# A nanobody against a DUF2283 domain protein

The surface our binder covers is a set of strands and their neighbouring loops, where acidic side chains lie beside hydrophobic and aromatic ones. It belongs to a DUF2283 domain-containing protein from Thermococcaceae, and the binder is a nanobody, numbered sequentially along its chain. Every structure and binding outcome here is a computer prediction, with nothing measured.

The target: MERSVRGIQPIDYDPVGDSLFVSVPNRKYEYSIMVGDDLILDFGRIPPGEKQTIVGFELLNASEKFGIDRHLLKNIRRLHAEITIDEKTVKLKLSLVISHRRKERERSKVLEVANLGVPPMVSSINI

The starting nanobody: DVQLVESGGGLVQPGGSLRLSCAASESLLNLFRVAWYRQGPGEQRELVAVIYVNGKTGYADSVKGRFTISRDNAKNMVYLLMSNLRPEDTAVYYCNRRNYDPWGQGTQVTVSS

Modelled complex:
């Protein structure tokens, strides 16, 4: 077996790609679906539960969507995401708490895109 | 279980070029993000370039204008074309999705006279 540390940071902002990656701790990843141009939803299971659910996501162009500098996105302290999928739309409501110079700032963004085949569901992620 | 195998490294003179290859064990259409990382002696691993399934790319500032990441879905290959190489580009280069997979062996690039 290769000698590598398997670790998934629950909140991982990548300034090179300007992407915000969010992963539920202890999840078992199964597959992803790209929704629109900027959102990748990750599906899987969260033990001990066996029901398939959303276990993470990756949001592209994150600095542009929130209107803040990339270096600030490296300092996310907490994150709340609500994902609502109905027959016509996928809606992501994302709230970030960012620490800068000992101050916390909250920023929120709603992304709504057409649903082209993801089964309806509601999910939330708190990190 | 996805395997990504790096190849194409070697010894090259400053100003030279190399193309690194990343072979995937399954269809790239299922790999929404593939990135190249590098780790020099005594350094932490750093992200160098990233490509997404929709063709969007990103580059570290240190390599912008010199490196190009690309993908060939028919061959299940991701490439890193490195041009105008400098001694500071000397490192082991890895491809990975974003810590979902174990790190591979990497491929050594050495830029030296």
């Amino acid at each position: 077996m290769e000698r590598s540390v398997r670790g998934i940071q629950p909140i991982d902002y990548d300034p090179v790609g300007d992407s915000l990656f969010v992963s539920v701790p202890n999840r078992k990843y199964e597959y992803s679906i790209m929704v629109g141009d900027d959102l990748i939803l990750d599906f899987g299971r969260i033990p001990p539960g066996e029901k398939q659910t959303i276990v993470g996501f990756e949001l592209l162009n994150a600095s542009e969507k929130f209107g803040i500098d990339r270096h600030l996105l490296k300092n996310i302290r907490r994150l709340h995401a609500e994902i609502t999928i109905d027959e016509k739309t996928v809606k992501l409501k994302l709230s970030l708490v960012i620490s800068h110079r000992r101050k916390e700032r909250e920023r929120s963004k709603v992304l709504e895109v057409a649903n082209l085949g993801v089964p309806p569901m509601v999910s939330s992620i708190n990190i | 279980d996805v395997q990504l195998v790096e190849s194409g490294g070697g010894l090259v003179q400053p100003g030279g070029s190399l193309r690194l290859s990343c072979a995937a064990s399954e269809s790239l259409l299922n790999l929404f993000r593939v990135a190249w990382y590098r780790q020099g002696p005594g350094e932490q691993r750093e992200l160098v370039a990233v490509i997404y399934v929709n063709g969007k790319t990103g580059y570290a500032d240190s390599v912008k204008g010199r490196f190009t990441i690309s993908r060939d879905n028919a061959k299940n290959m991701v490439y890193l074309l490195m041009s105008n190489l400098r001694p500071e580009d000397t490192a082991v280069y890895y491809c990975n999705r974003r810590n979902y997979d174990p790190w591979g062996q990497g491929t050594q690039v050495t830029v030296s006279s």

We compare each variant with the reference, the best design so far, beginning with this starting sequence.

Variant 1. We begin in CDR1 with arginine 33 to glutamine. The arginine forms salt bridges with the target's Asp14 and Glu58. In summary, the mutation is a predicted setback. The binder shifts, and the glutamine only grazes the target's Arg6 and Glu58. This acidic pair probably needs a positive partner.

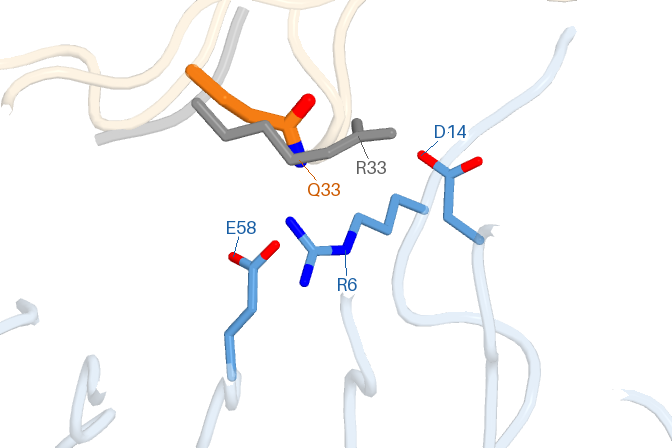
Arginine 33 to glutamine near target Arg6, Asp14 and Glu58, with the old side chain gray, the new one orange and the target's residues blue. Dashes in these pictures mark polar contacts in a single prediction; the text follows the consensus of the predictions, so the two can differ.

Variant 2. In CDR3 we take arginine 98 to isoleucine and tyrosine 100 to phenylalanine. The arginine pairs with the target's Asp12, Asp14 and Glu58 and hydrogen-bonds to Ser19, while the tyrosine bonds to Asp42 and rests on Tyr29. Both touch Phe21. Following these mutations, the binder is expected to hold far less tightly. No reliable pose emerges. Losing polar groups is a plausible cause, but we cannot separate the two changes.

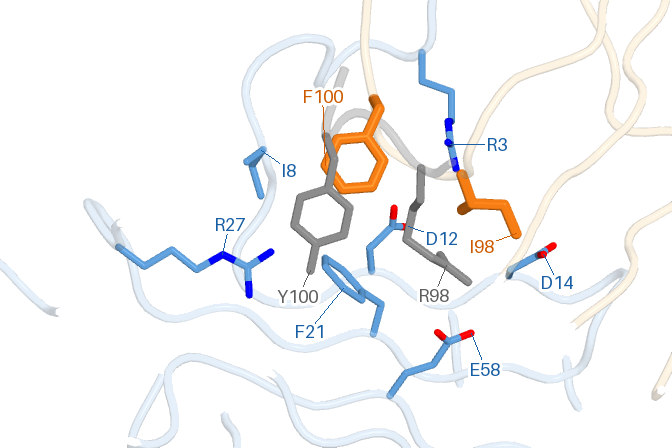
Arginine 98 to isoleucine and tyrosine 100 to phenylalanine, with target Asp12, Asp14, Phe21 and Glu58.

Variant 3. Now we take tyrosine 100 to glutamine alone, replacing the ring that lies against the target's Phe21 and Tyr29. The thing to know is that this weakens the predicted interaction. The glutamine merely brushes the target's Arg6 and Ile8, and as the binder moves, its Arg98 loses target Glu58. The tyrosine seems to steady this particular pose.

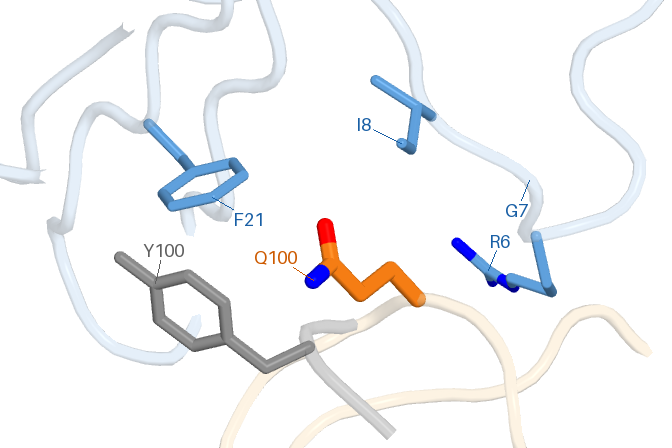
Tyrosine 100 to glutamine near target Arg6, Ile8 and Phe21, with the old binder laid onto the new pose.

Variant 4. We turn to CDR2 with tyrosine 52 to asparagine. This tyrosine hydrogen-bonds to the target's Ser19 and Glu58 and lies against Glu58 and Leu60. Against this target, the change is modelled as unfavorable. The pose moves, only the Leu60 contact survives, and the binder's Asn54 loses target Met34 and Asp37. Asparagine is probably too short to reach the tyrosine's polar partners.

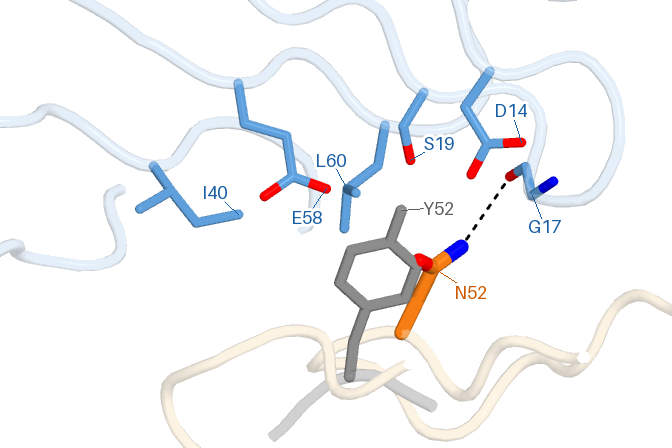
Tyrosine 52 to asparagine, with target Ser19, Glu58 and Leu60.

Variant 5. Next is tyrosine 52 to lysine, facing the same target residues, Ser19, Glu58 and Leu60. The prediction is a regression from the reference. In a shifted pose, the lysine touches Leu60 and bonds to the backbone of target Gly17, forming no salt bridge with Glu58. Length and charge apparently cannot replace the ring and its hydroxyl.

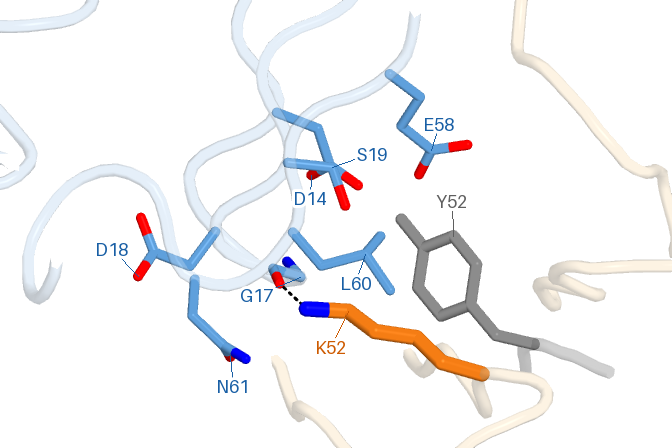
Tyrosine 52 to lysine, with target Gly17, Ser19, Glu58 and Leu60.

Variant 6. With tyrosine 52 to valine, a small hydrophobic group replaces the partner of target Ser19, Glu58 and Leu60. The computed effect on binding is unfavorable. Valine keeps Leu60 but cannot make the hydrogen bonds, and the binder's Asn54 loses target Met34. Hydrophobic contact alone seems insufficient.

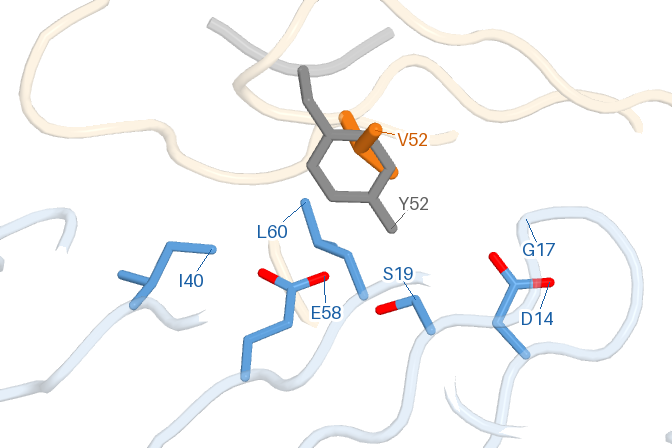
Tyrosine 52 to valine, with target Ser19, Ile40, Glu58 and Leu60.

Variant 7. Back in CDR3, arginine 98 to proline replaces the side chain that pairs with the target's Asp12, Asp14 and Glu58. This comes out as a predicted setback. Proline finds no lasting contact, the binder shifts, and its Phe32 and Asn54 both leave target Met34. The lost charge may be responsible, as may proline's constraint on the loop.

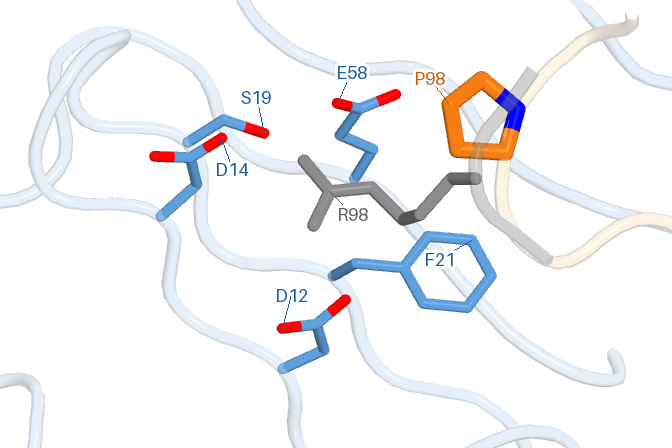
Arginine 98 to proline, with target Asp12, Asp14, Phe21 and Glu58.

Variant 8. In CDR1, we take phenylalanine 32 to proline. The phenylalanine lies across the target's Ser32, Ile33, Met34 and Ile40. Following this mutation, the binder is expected to hold more tightly, and it becomes our reference. Proline keeps target Ser32 and Ile40, and the binder's Tyr52 now reaches Ile40 too. A compact ring may let the neighbouring loop settle closer.

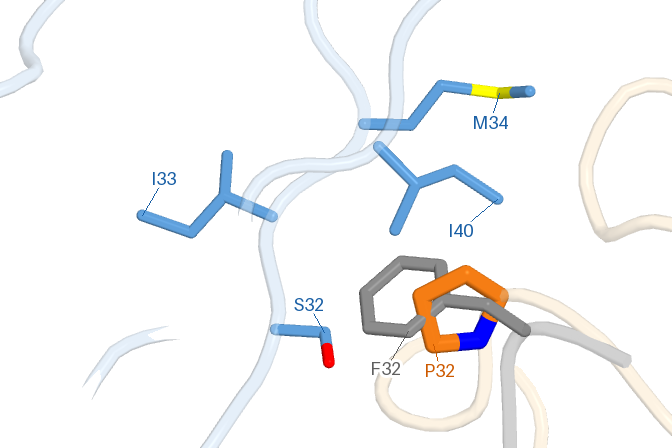
Phenylalanine 32 to proline, with target Ser32, Ile33, Met34 and Ile40.

Variant 9. We combine arginine 98 to leucine with tyrosine 100 to glutamate. In this reference, the arginine pairs with target Asp12 and Glu58, and the tyrosine touches Phe21, Arg27 and Tyr29. The thing to know is that together they weaken the modelled interaction. Leucine keeps target Phe21 and glutamate pairs with Arg27, but the pose shifts and the binder's Arg33 loses target Asp14. The lost salt bridges may outweigh the new ones, though neither mutation is isolated.

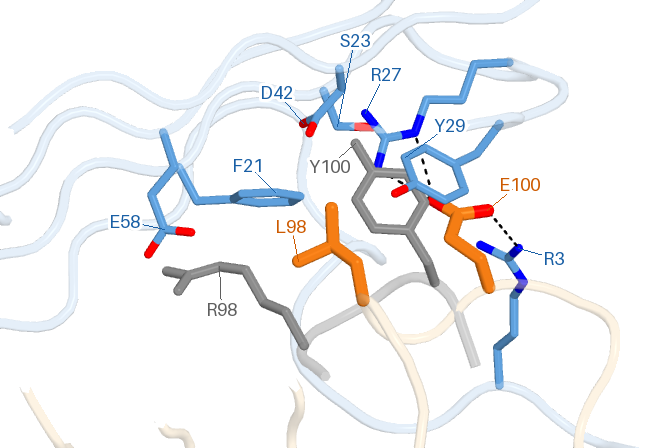
Arginine 98 to leucine and tyrosine 100 to glutamate, with target Phe21, Arg27, Tyr29 and Glu58.

Variant 10. Aspartate 101 to proline changes a CDR3 residue with no stable target contact. For binding, the prediction is essentially no effect, and we keep the reference. The proline skims the target's Val5, Arg6 and Gly7. As the pose shifts, the binder's Arg97 gains target Tyr29 while its Tyr100 loses it, so gains and losses may cancel.

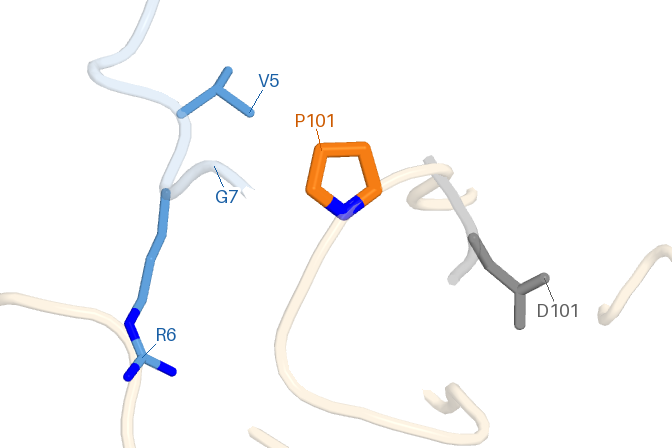
Aspartate 101 to proline, with target Val5, Arg6 and Gly7.

Variant 11. We try tyrosine 52 to arginine, where the tyrosine now rests on target Ile40, Glu58 and Leu60 and hydrogen-bonds to Glu58. The prediction is a large regression from the reference. The binder moves, and arginine, like lysine, finds the target's Gly17 backbone and Leu60 but misses Glu58. A nearby acid evidently does not guarantee a salt bridge.

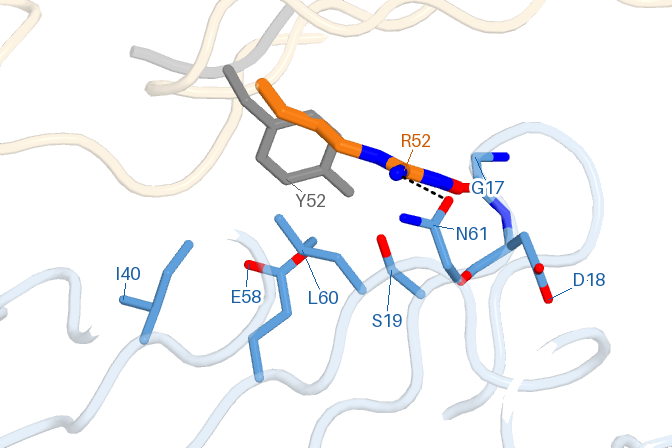
Tyrosine 52 to arginine, with target Gly17, Ile40, Glu58 and Leu60.

Variant 12. We revisit tyrosine 52 to asparagine, now with the binder's Pro32 present and the tyrosine touching target Ile40, Glu58 and Leu60. The computed effect on binding is strongly unfavorable. The pose shifts, only Leu60 remains, and the binder's Asn54 and Lys56 lose contacts too. The tyrosine appears to position much of CDR2.

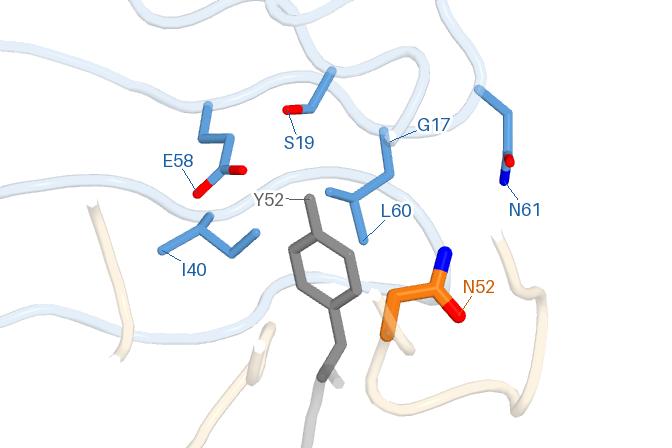
Tyrosine 52 to asparagine, with target Ile40, Glu58 and Leu60.

Variant 13. We pair valine 53 to leucine, in CDR2, with tyrosine 100 to glutamate. The valine touches target Met34, and the tyrosine touches Phe21, Arg27 and Tyr29. In summary, we have a large predicted improvement and a new reference. Yet leucine only grazes Met34, and glutamate only grazes target Ile8. The gain may come from the altered pose: the binder's Asn30 meets target Tyr31 and bonds backbone to backbone with target Ser32, while its Pro32 gains Met34. Its Arg98 gives up target Glu58. We cannot credit either mutation alone.

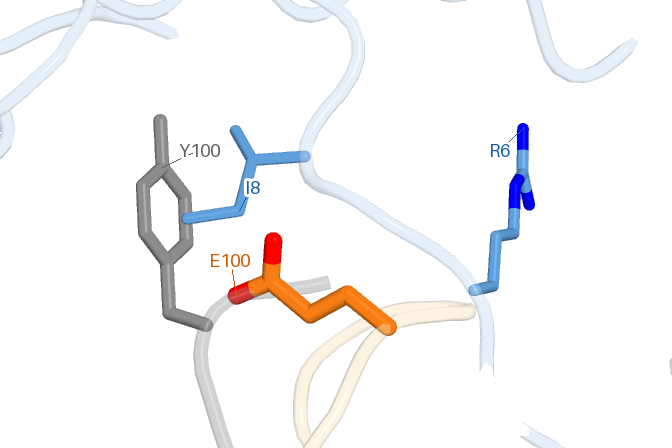
Tyrosine 100 to glutamate near target Arg6 and Ile8, with the old binder laid onto the new pose.

Variant 14. Glutamate 100 to arginine reverses the charge of a residue that just brushes target Ile8. Following this mutation, the binder is expected to hold less tightly. Arginine reaches target Phe21, but the pose shifts and the binder's Asn30 loses target Tyr31 and Ser32. A positive charge may sit poorly in a region flanked by the target's Arg6 and Arg27.

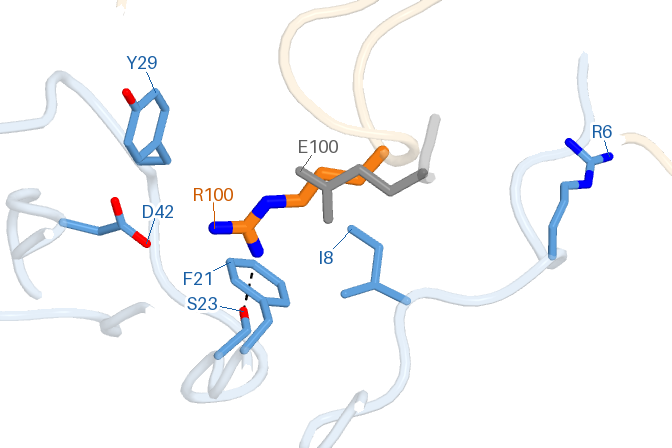
Glutamate 100 to arginine, with target Arg6, Ile8 and Phe21.

Variant 15. With proline 32 to alanine, we replace a ring that now touches the target's Ser32, Ile33, Met34 and Ile40. The thing to know is that the predicted interaction weakens. Alanine keeps only Ile40, and the binder's Asn54 loses its hydrogen bond to target Asp37. So smallness is not enough, and proline's shape or rigidity probably matters.

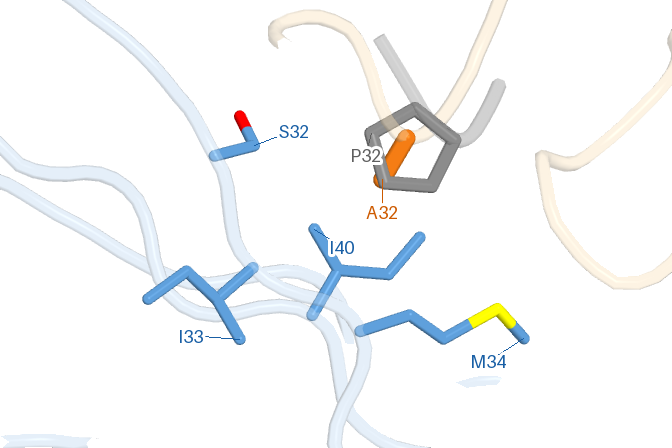
Proline 32 to alanine, with target Ser32, Ile33, Met34 and Ile40.

Variant 16. We return to aspartate 101 to proline, with the aspartate now lightly touching target Val5 and Arg6. Against the target, this is modelled as favorable, and it becomes the reference. Proline settles against the target's Arg6 and Gly7, and the binder's Glu100 rests on Ile8. The same mutation was neutral earlier, so its value seems to depend on how the loop already sits.

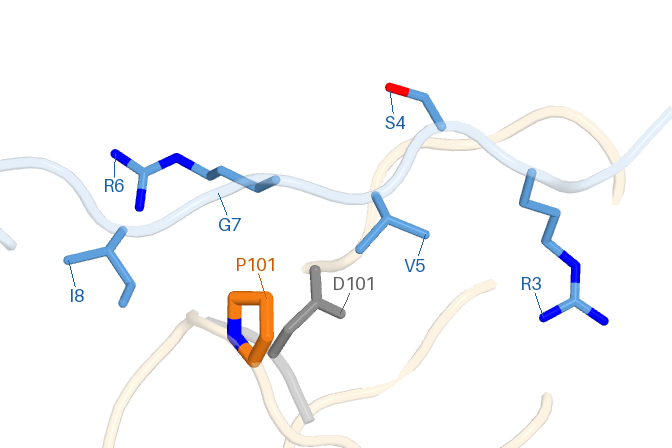
Aspartate 101 to proline, with target Val5, Arg6, Gly7 and Ile8.

Variant 17. We combine leucine 31 to phenylalanine, in CDR1, with arginine 97 to glutamine, in CDR3. The leucine grazes target Tyr29, while the arginine lies against it and pairs with Asp42, close to the like-charged Arg27. The prediction is a regression from the reference. Phenylalanine makes no lasting contact, glutamine hardly reaches Tyr29, and the shifted binder loses its backbone bond to target Ser32. The lost salt bridge may contribute, but either mutation could be responsible.

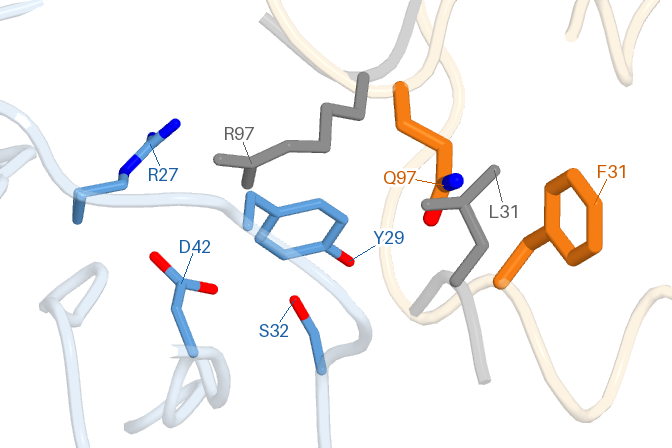
Leucine 31 to phenylalanine and arginine 97 to glutamine, with target Arg27, Tyr29, Ser32 and Asp42.

Our best design is therefore variant 16, carrying Pro32, Leu53, Glu100 and Pro101. Its interface is confidently modelled, and it is predicted to bind far better than the start.

Its sequence: DVQLVESGGGLVQPGGSLRLSCAASESLLNLPRVAWYRQGPGEQRELVAVIYLNGKTGYADSVKGRFTISRDNAKNMVYLLMSNLRPEDTAVYYCNRRNEPPWGQGTQVTVSS

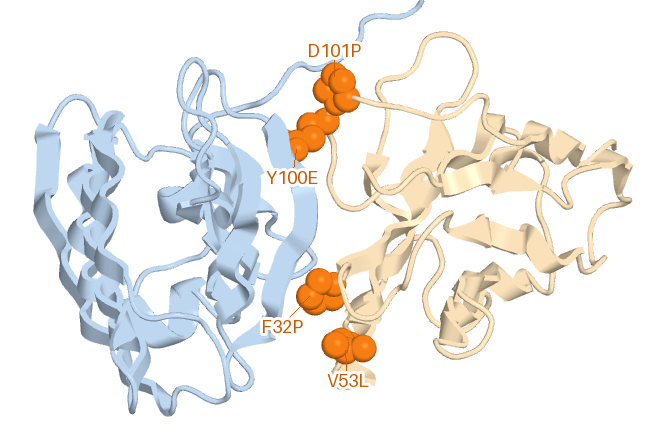
The whole final complex, with the target pale blue, the binder pale orange and the side chains that differ from the start as orange spheres.

So what does this target want? The predictions favor a positive side chain at binder position 33, facing target Asp14 and Glu58. They favor tyrosine at 52, with its ring on target Ile40 and Leu60 and its hydroxyl bonding to Ser19 and Glu58. At 32 they favor proline, against the target strand from Ser32 to Met34, with the binder's Asn30 pairing with that strand's backbone.

In CDR3, they favor keeping Arg97, which pairs with target Asp42, though it is never changed alone. They also favor keeping Arg98, which ends up against target Phe21 and Ser23, having left its original acidic partners. Glutamate at 100, introduced together with Leu53, finally meets target Ile8 and Arg27, and in that setting proline at 101 suits target Arg6 and Gly7.

The predictions argue against short or positive replacements at binder position 52, glutamine at 33, alanine at 32, proline at 98, and glutamine or arginine at 100.